# Side-chain changes in a minibinder against a DUF4183 domain

A phenylalanine on one of the target's strands formed the hub of the binding site, flanked by isoleucines, a proline and a tyrosine. The target was a DUF4183 domain-containing protein from Bacillales, and the binder was an 89-residue miniprotein. All structures and binding outcomes described here are computational predictions rather than experimental measurements.

Target sequence: MQGPQGPQGPQGERGATGTVIIPDIIILPTVQRYFHVITEDTQTQVTFPANAFTNDEGTPITAFLDIGPNSYSNLYINGILQEGGIYLLNESALTIIFNNQDIFSGTPIIIEIVRFLAQVIA

Starting binder: GTLDLSKIRFRRSAVDDDEPELTAEAPELGLRVRVRVDDDEIVVYLSRDEDSDVEVSLEEIAEFVALGTAAFMRFAGRRPPGFVFRVVN

The predicted pose of the binder on its target:
């Protein structure tokens, strides 16, 4: 969609009377996935450090990448997507806060982090 | 770029709304985004206060768009990768 150009120049500062022109922008998502298999049964709040996880290539990690206001995450427990309100995630750890059911040893945990980049198209 | 996140205001449609929408406003920059799903696309409607004389860099605009998109995804639920994202101004 192309809006009309203002009477002012295309770039730089705009005068008080000129039309404001906002550039074309594209949104590019990127995805990181992290995997851990539970080693001990858990029934309450539990914290897993980032170094308990591996990435999509099976490589151990030391931090969850792409945490920030331009991202969101999905938590899967045993393949089942969890509500966003039951866990906290930062670069160093995943904490599951509201768990009304037991999580048993052998249960796979997956964190998926989607980060958005927006790029201006000239 | 470094947006001051403490000064960004969010408004959300009702949780049970059939057409969820999130609005993010950065009043100090005169920027606003409204984010919703239209025809299986996530559409970001970017606008600027006409009365604002604050200069905004292209990096700040891009960062604000990305922030609004992520906030919408946290609010409205999640879809598999492959959605088309479109910015309308």
């Amino acid at each position: 969609m192309q809006g009309p150009q203002g009477p002012q120049g295309p770039q730089g500062e705009r005068g008080a009377t000129g039309t404001v022109i906002i550039p074309d922008i594209i949104i590019l998502p990127t995805v990181q996935r992290y995997f851990h298999v539970i080693t001990e049964d858990t029934q309450t709040q539990v914290t897993f450090p980032a170094n308990a996880f591996t990435n999509d290539e099976g490589t151990p990690i030391t931090a969850f990448l792409d945490i920030g206001p331009n991202s969101y995450s999905n938590l899967y427990i045993n393949g089942i997507l969890q509500e966003g309100g039951i866990y906290l995630l930062n670069e160093s750890a995943l904490t599951i806060i509201f768990n009304n059911q037991d999580i048993f040893s052998g249960t796979p945990i997956i964190i998926e982090i989607v980060r958005f980049l927006a790029q201006v198209i000239a | 770029g470094t947006l001051d996140l403490s000064k960004i205001r969010f408004r959300r449609s009702a949780v049970d709304d059939d057409e969820p929408e999130l609005t993010a406003e950065a009043p100090e920059l005169g920027l606003r985004v409204r984010v919703r799903v239209d025809d299986d696309e996530i559409v970001v409607y970017l606008s600027r206060d006409e009365d604002s004389d604050v200069e905004v860099s292209l990096e700040e605009i891009a960062e604000f768009v990305a922030l609004g998109t992520a906030a919408f995804m946290r609010f409205a639920g999640r879809r598999p990768p492959g959605f088309v994202f479109r910015v309308v101004n």

In the starting model, the binder's helix lay across this phenylalanine, target Phe116, while its last strand covered target Ile25, Ile27 and Pro29. Each variant carried one change in the binder and was compared with the current lead, the best design up to that point.

## 1. Val44→Trp

Val44, in the binder's fourth strand, only grazed target Ile27. Tryptophan here was expected to hurt binding severely, and the starting design remained the current lead. The variant could not be placed reliably on the target, perhaps because the bulky indole ring did not fit a space that suited valine.

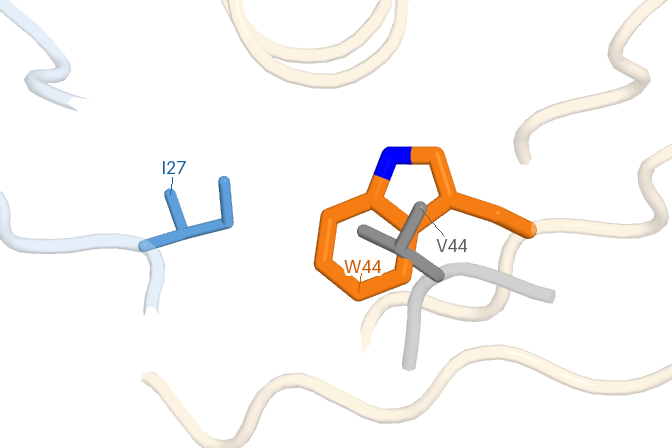
Val44→Trp near target Ile27, with the old side chain in gray, the new one in orange and target residues in blue. Throughout, dashed lines are the polar contacts of just the one model drawn; the description keeps to bonds found in a majority of the models.

## 2. Phe85→Trp

Phe85, in the binder's fifth strand, rested against target Ile27, Pro29 and Phe116. The larger ring was expected to make little difference and was not kept. Tryptophan met the same residues, although the binder shifted. This hydrophobic patch apparently accepted either aromatic side chain without rewarding extra size.

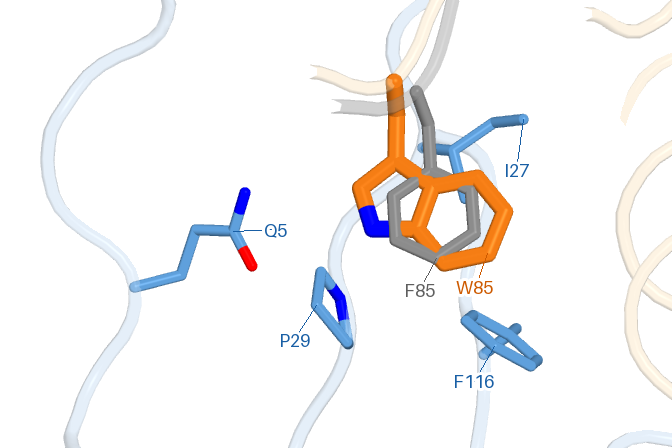
Phe85→Trp with target Gln5, Ile27, Pro29 and Phe116, the old binder overlaid on the new pose.

## 3. Asn89→Leu

The binder's terminal residue, Asn89, lay against target Ile22 and hydrogen-bonded to its backbone. Leucine was expected to hurt badly and was discarded. No dependable binding pose emerged. Since a leucine side chain cannot form hydrogen bonds, losing that polar anchor was a plausible cause.

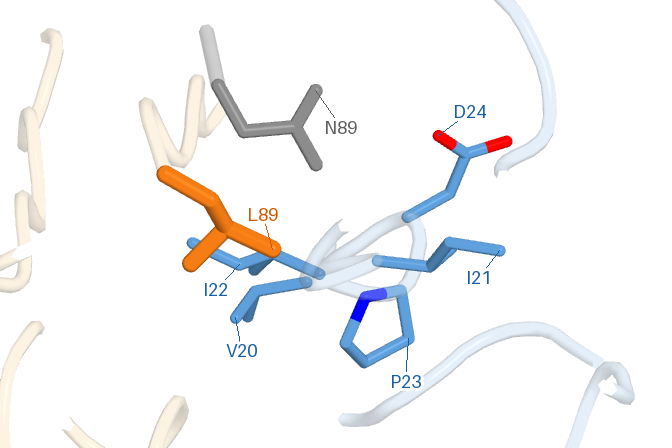
Asn89→Leu overlaid on the earlier pose, beside target Val20 through Asp24.

## 4. Phe64→Leu

Phe64 sat in the binder's helix without lasting contact with the target. The change was dropped because it was expected to hurt considerably. The binder's placement became uncertain, which the contacts did not explain; the ring may have supported the helix from within the fold.

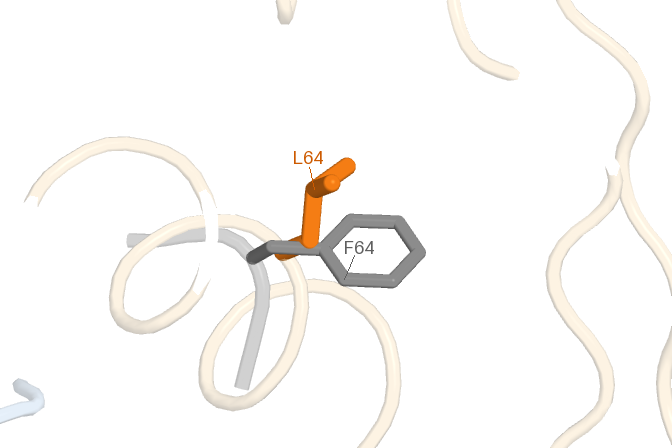
Phe64→Leu, with no target residue close enough to be drawn.

## 5. Ala62→Asp

Ala62, on the binder's helix, touched target Ala118. A large loss of predicted binding followed, so aspartate was not adopted. The model gave no trustworthy complex. A carboxylate facing this nonpolar strand surface would probably have shed water without finding a compensating partner.

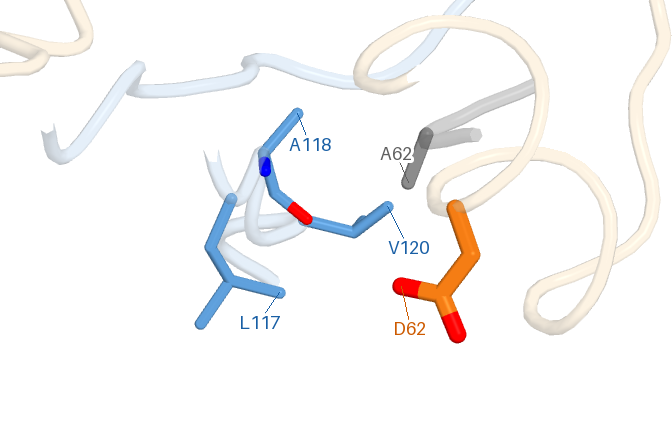
Ala62→Asp overlaid on the earlier pose, near target Leu117, Ala118 and Val120.

## 6. Met73→Ala

Met73 reached from the binder's helix to target Tyr72 and Phe116. Shortening it was expected to hurt greatly, and methionine stayed. The variant had no well-defined position on the target. Alanine's methyl group was presumably too short to replace the flexible, sulfur-containing chain against those aromatic rings.

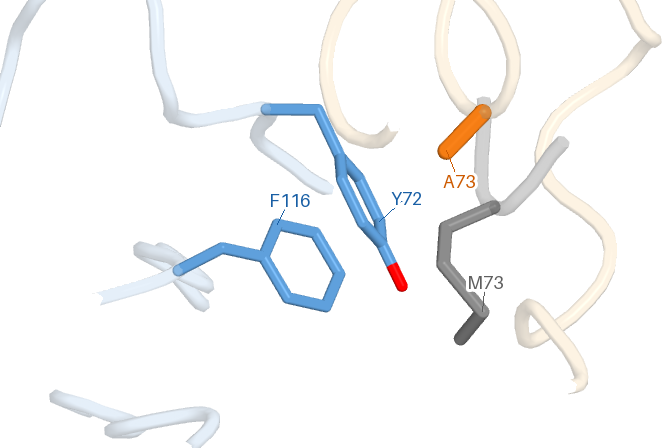
Met73→Ala beside target Tyr72 and Phe116.

## 7. Glu55→Leu

Glu55 lay in a binder loop and made no persistent target contact. Leucine was expected to hurt sharply and was set aside. The predicted arrangement became unreliable, although there had been no steady interaction to lose. The cause was unclear.

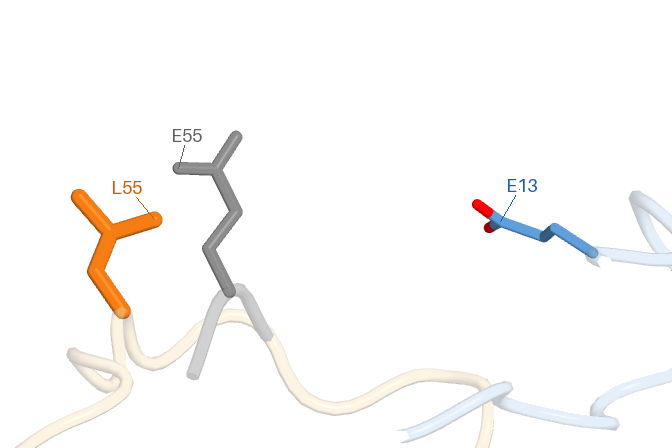
Glu55→Leu near target Glu13.

## 8. Glu55→Tyr

The same loop glutamate, with no regular partner on the target, was replaced by tyrosine. This was also expected to hurt severely, leaving the current lead unchanged. Again no convincing pose was found. Both replacements removed a negative charge and added nonpolar surface, so the loop may have favored a charged, well-solvated residue.

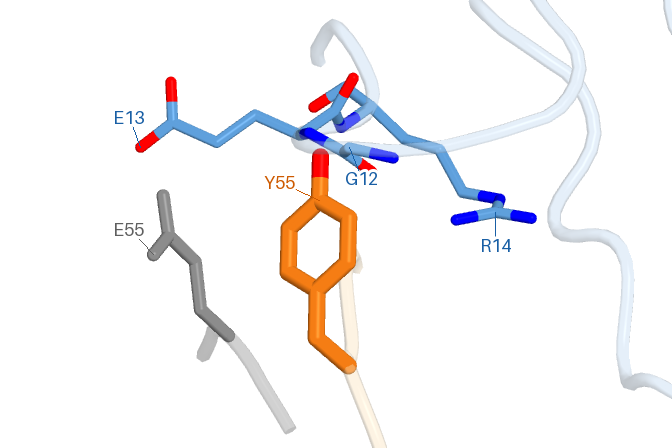
Glu55→Tyr overlaid on the earlier pose, near target Gly12, Glu13 and Arg14.

## 9. Ala71→Ser

Ala71, in the binder's helix, had no sustained contact with the target. Serine was expected to help, and this variant became the current lead. Ser71 did not engage the target either, but binder Leu67, about one turn away, now leaned against target Pro69. The benefit was probably indirect, perhaps a small adjustment in how the helix sat.

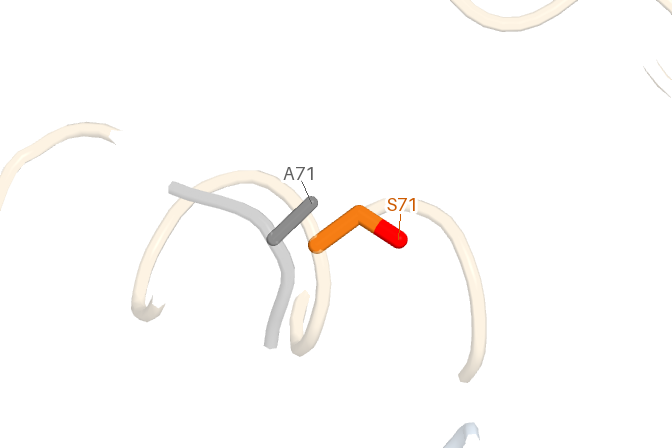
Ala71→Ser, with no target residue within drawing range.

## 10. Pro80→Ile

Pro80 occupied the loop after the binder's helix and formed no stable target contact. Isoleucine was expected to hurt substantially and was not retained. It made no lasting contact of its own, but the binder moved and its Arg78 gained a hydrogen bond to target Asn74. That bond evidently did not compensate, and the contacts left the loss unexplained.

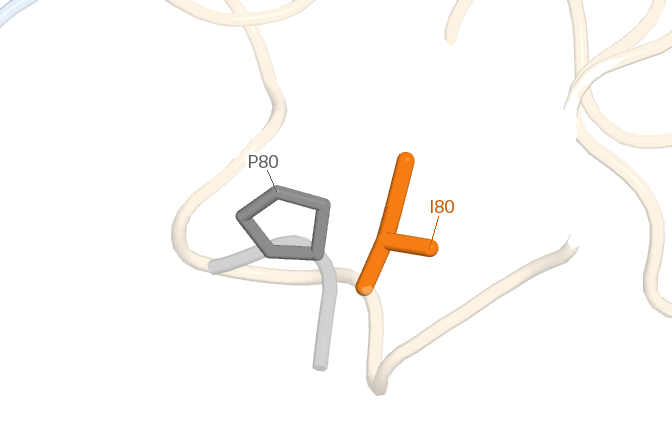
Pro80→Ile, with the old binder overlaid on the new pose and no target residue near enough to show.

## 11. Tyr45→Leu

Tyr45, in the binder's fourth strand, did not consistently touch the target. The change was expected to hurt, and the current lead kept its tyrosine. Leucine likewise stayed out of the interface, yet the pose shifted. Aromatic residues generally suit β-strands, so an effect on the binder's own sheet was possible.

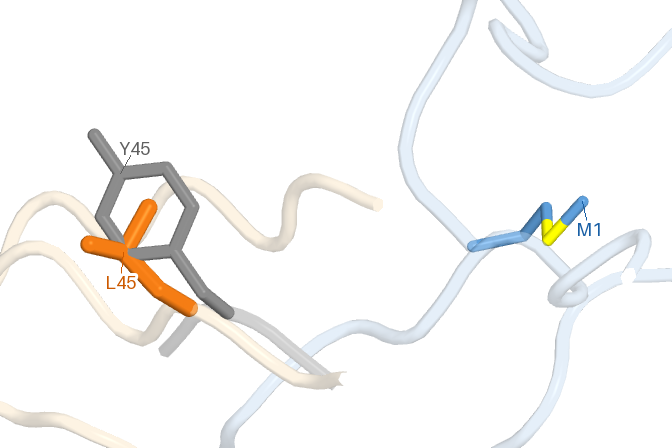
Tyr45→Leu near target Met1.

## 12. Ala62→Leu

Binder helix residue Ala62, whose partner was target Ala118, was next enlarged to leucine. This was expected to help, and Leu62 joined Ser71 in the current lead. The longer side chain kept the contact with target Ala118 and also reached Ile25, Gln119 and Val120. It probably filled nonpolar space that alanine had left open. Together with the aspartate result, this suggested that the position had room for a larger residue but favored a hydrophobic one.

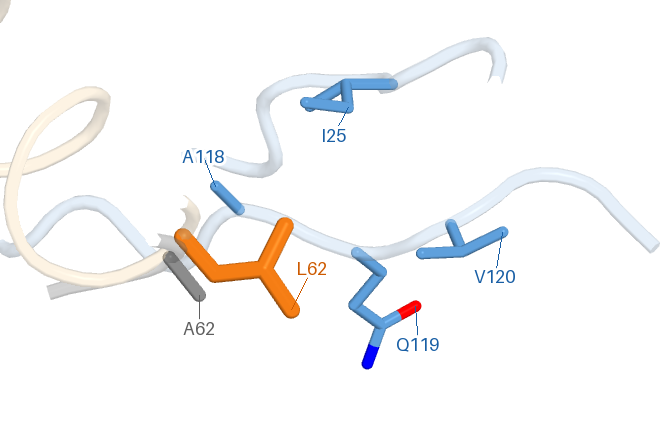
Ala62→Leu among target Ile25, Ala118, Gln119 and Val120.

## 13. Leu67→Arg

Leu67, on the binder's helix, contacted target Pro69 and formed a backbone hydrogen bond with target Asn70. Arginine was expected to hurt heavily and was rejected. It still touched Pro69, but the bond to Asn70 disappeared. Binder Leu5 also lost its contact with that proline, and binder Arg74 lost a hydrogen bond to the proline's backbone. The long, charged side chain seemed to unsettle the whole cluster around this target loop.

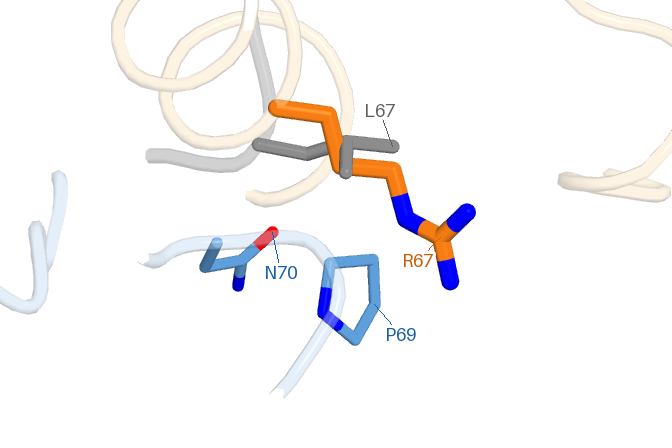
Leu67→Arg beside target Pro69 and Asn70.

## 14. Met73→Gln

Binder Met73, lying against target Tyr72 and Phe116, was exchanged for a polar residue of similar length. Glutamine was expected to hurt markedly and was not carried forward. It reached both rings, though the binder was displaced. Given the earlier alanine result, the position appeared to need both length and nonpolar character, since an amide is costly to bury against aromatic rings.

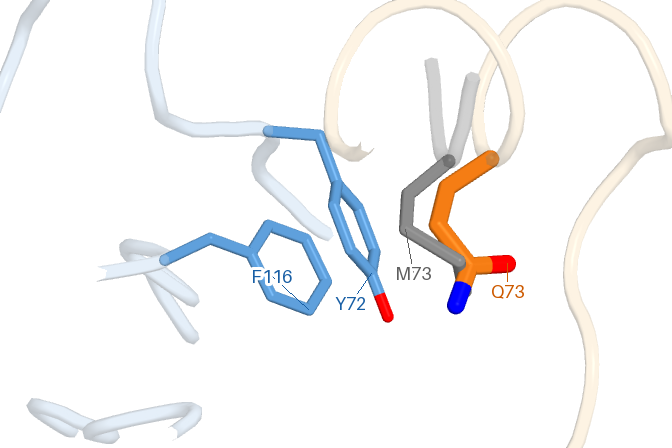
Met73→Gln against target Tyr72 and Phe116.

## 15. Ile61→Ser

Ile61, in the binder's helix, brushed target Ile22 and Ile25. The change was expected to hurt a great deal, so isoleucine remained. Serine lost those light contacts and the pose changed. Isoleucine may have both supported the binder's core and closed off the edge of the hydrophobic interface, roles that a small polar residue would fill poorly.

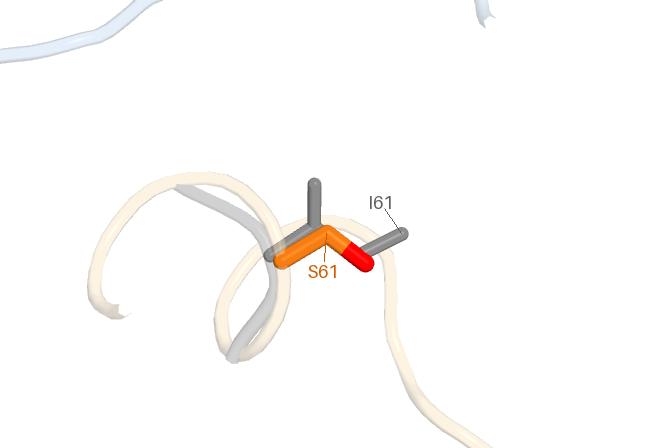
Ile61→Ser, with the old binder overlaid on the new pose and no target residue close enough to appear.

## 16. Glu50→Asp

Glu50 belonged to a binder loop and had no steady partner on the target. Aspartate was expected to hurt severely and was passed over. The complex could no longer be modelled with confidence. The charge was preserved and only one methylene group was removed, and the contacts offered no explanation.

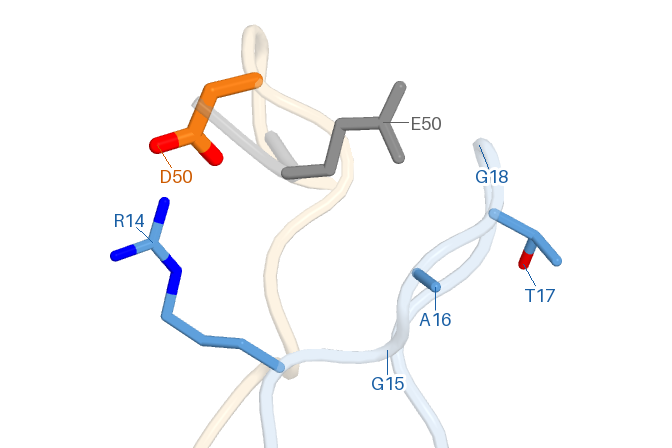
Glu50→Asp overlaid on the earlier pose, near target Arg14 through Gly18.

## 17. Pro80→Thr

Binder Pro80, the loop residue without firm target contacts, was changed to threonine. This was expected neither to help nor to hurt appreciably, and the current lead stood. Threonine made no sustained contact, and the pose shifted. Proline itself therefore seemed dispensable. Threonine is smaller and more polar than isoleucine, which might explain their different outcomes, although they were tested in different leads.

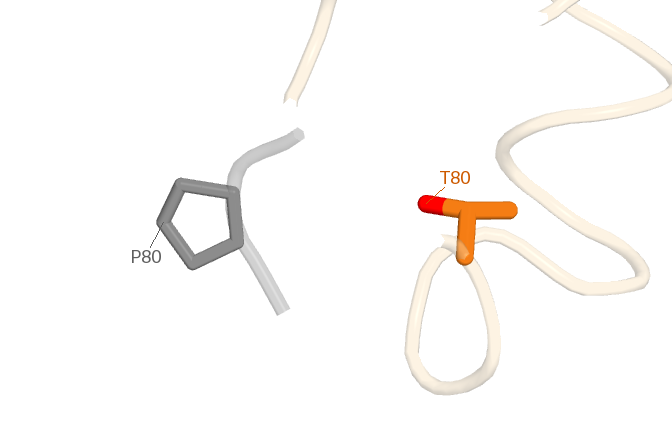
Pro80→Thr, with the old binder overlaid on the new pose and no target residue in range.

## 18. Leu58→Asn

Leu58, early in the binder's helix, lay against target Pro23 and Val120 and shared a backbone-to-backbone hydrogen bond with target Pro10. Asparagine was expected to help, and it entered the current lead. Asn58 held none of those contacts, while binder Phe85 regained the contact with target Pro29 seen in the starting design. Releasing this end of the helix may have let the binder settle better on the central patch, but the contacts did not establish the cause.

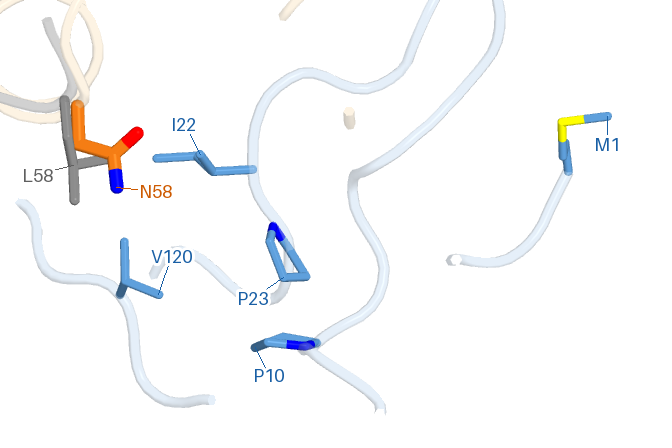
Leu58→Asn with target Met1, Pro10, Ile22, Pro23 and Val120.

## The resulting design

The best design combined Leu58→Asn + Ala62→Leu + Ala71→Ser. It was predicted to bind far better than the starting design, and its interface was modelled with confidence.

Final binder: GTLDLSKIRFRRSAVDDDEPELTAEAPELGLRVRVRVDDDEIVVYLSRDEDSDVEVSNEEILEFVALGTASFMRFAGRRPPGFVFRVVN

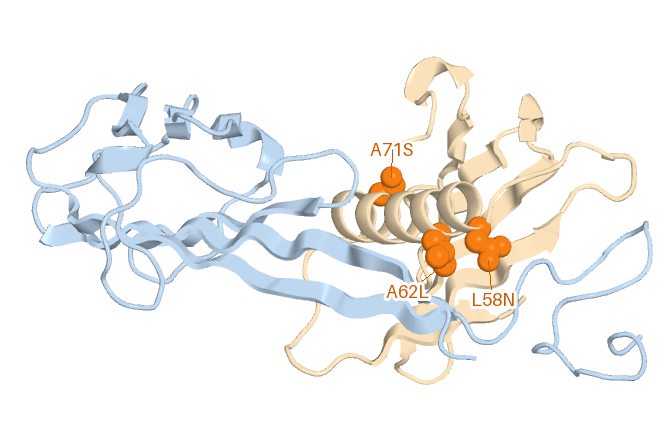
The final complex, with the target in pale blue, the binder in pale orange and the side chains that differ from the start as orange spheres.

## What this target wants from a binder

The predictions favored continuous nonpolar cover over the target's strands. Binder Ala66, Thr69, Ala70, Met73 and Phe85 surrounded target Phe116, while binder Val44, Val65 and Val87 met target Ile27. Position 73 called for a long, nonpolar side chain against target Tyr72 and Phe116, and position 85 accepted either phenylalanine or tryptophan. At position 62, leucine was preferred, bridging target Ile25 and the stretch from Ala118 to Val120.

Hydrogen bonds secured the edges in the models. Binder Asn89 bonded to the backbone of target Ile22, Arg74 to the backbone of target Pro69 and Ser71, and the backbone of Leu67 to target Asn70. Small polar residues were favored at binder positions 58 and 71, although neither steadily touched the target.

The predictions disfavored aspartate at 62, arginine at 67, tryptophan at 44, leucine at 89, and shorter or polar replacements at 61 and 73. They also favored keeping binder Tyr45, Glu50, Glu55 and Phe64, and avoiding isoleucine at 80. A lack of direct target contact did not make a position safe to change.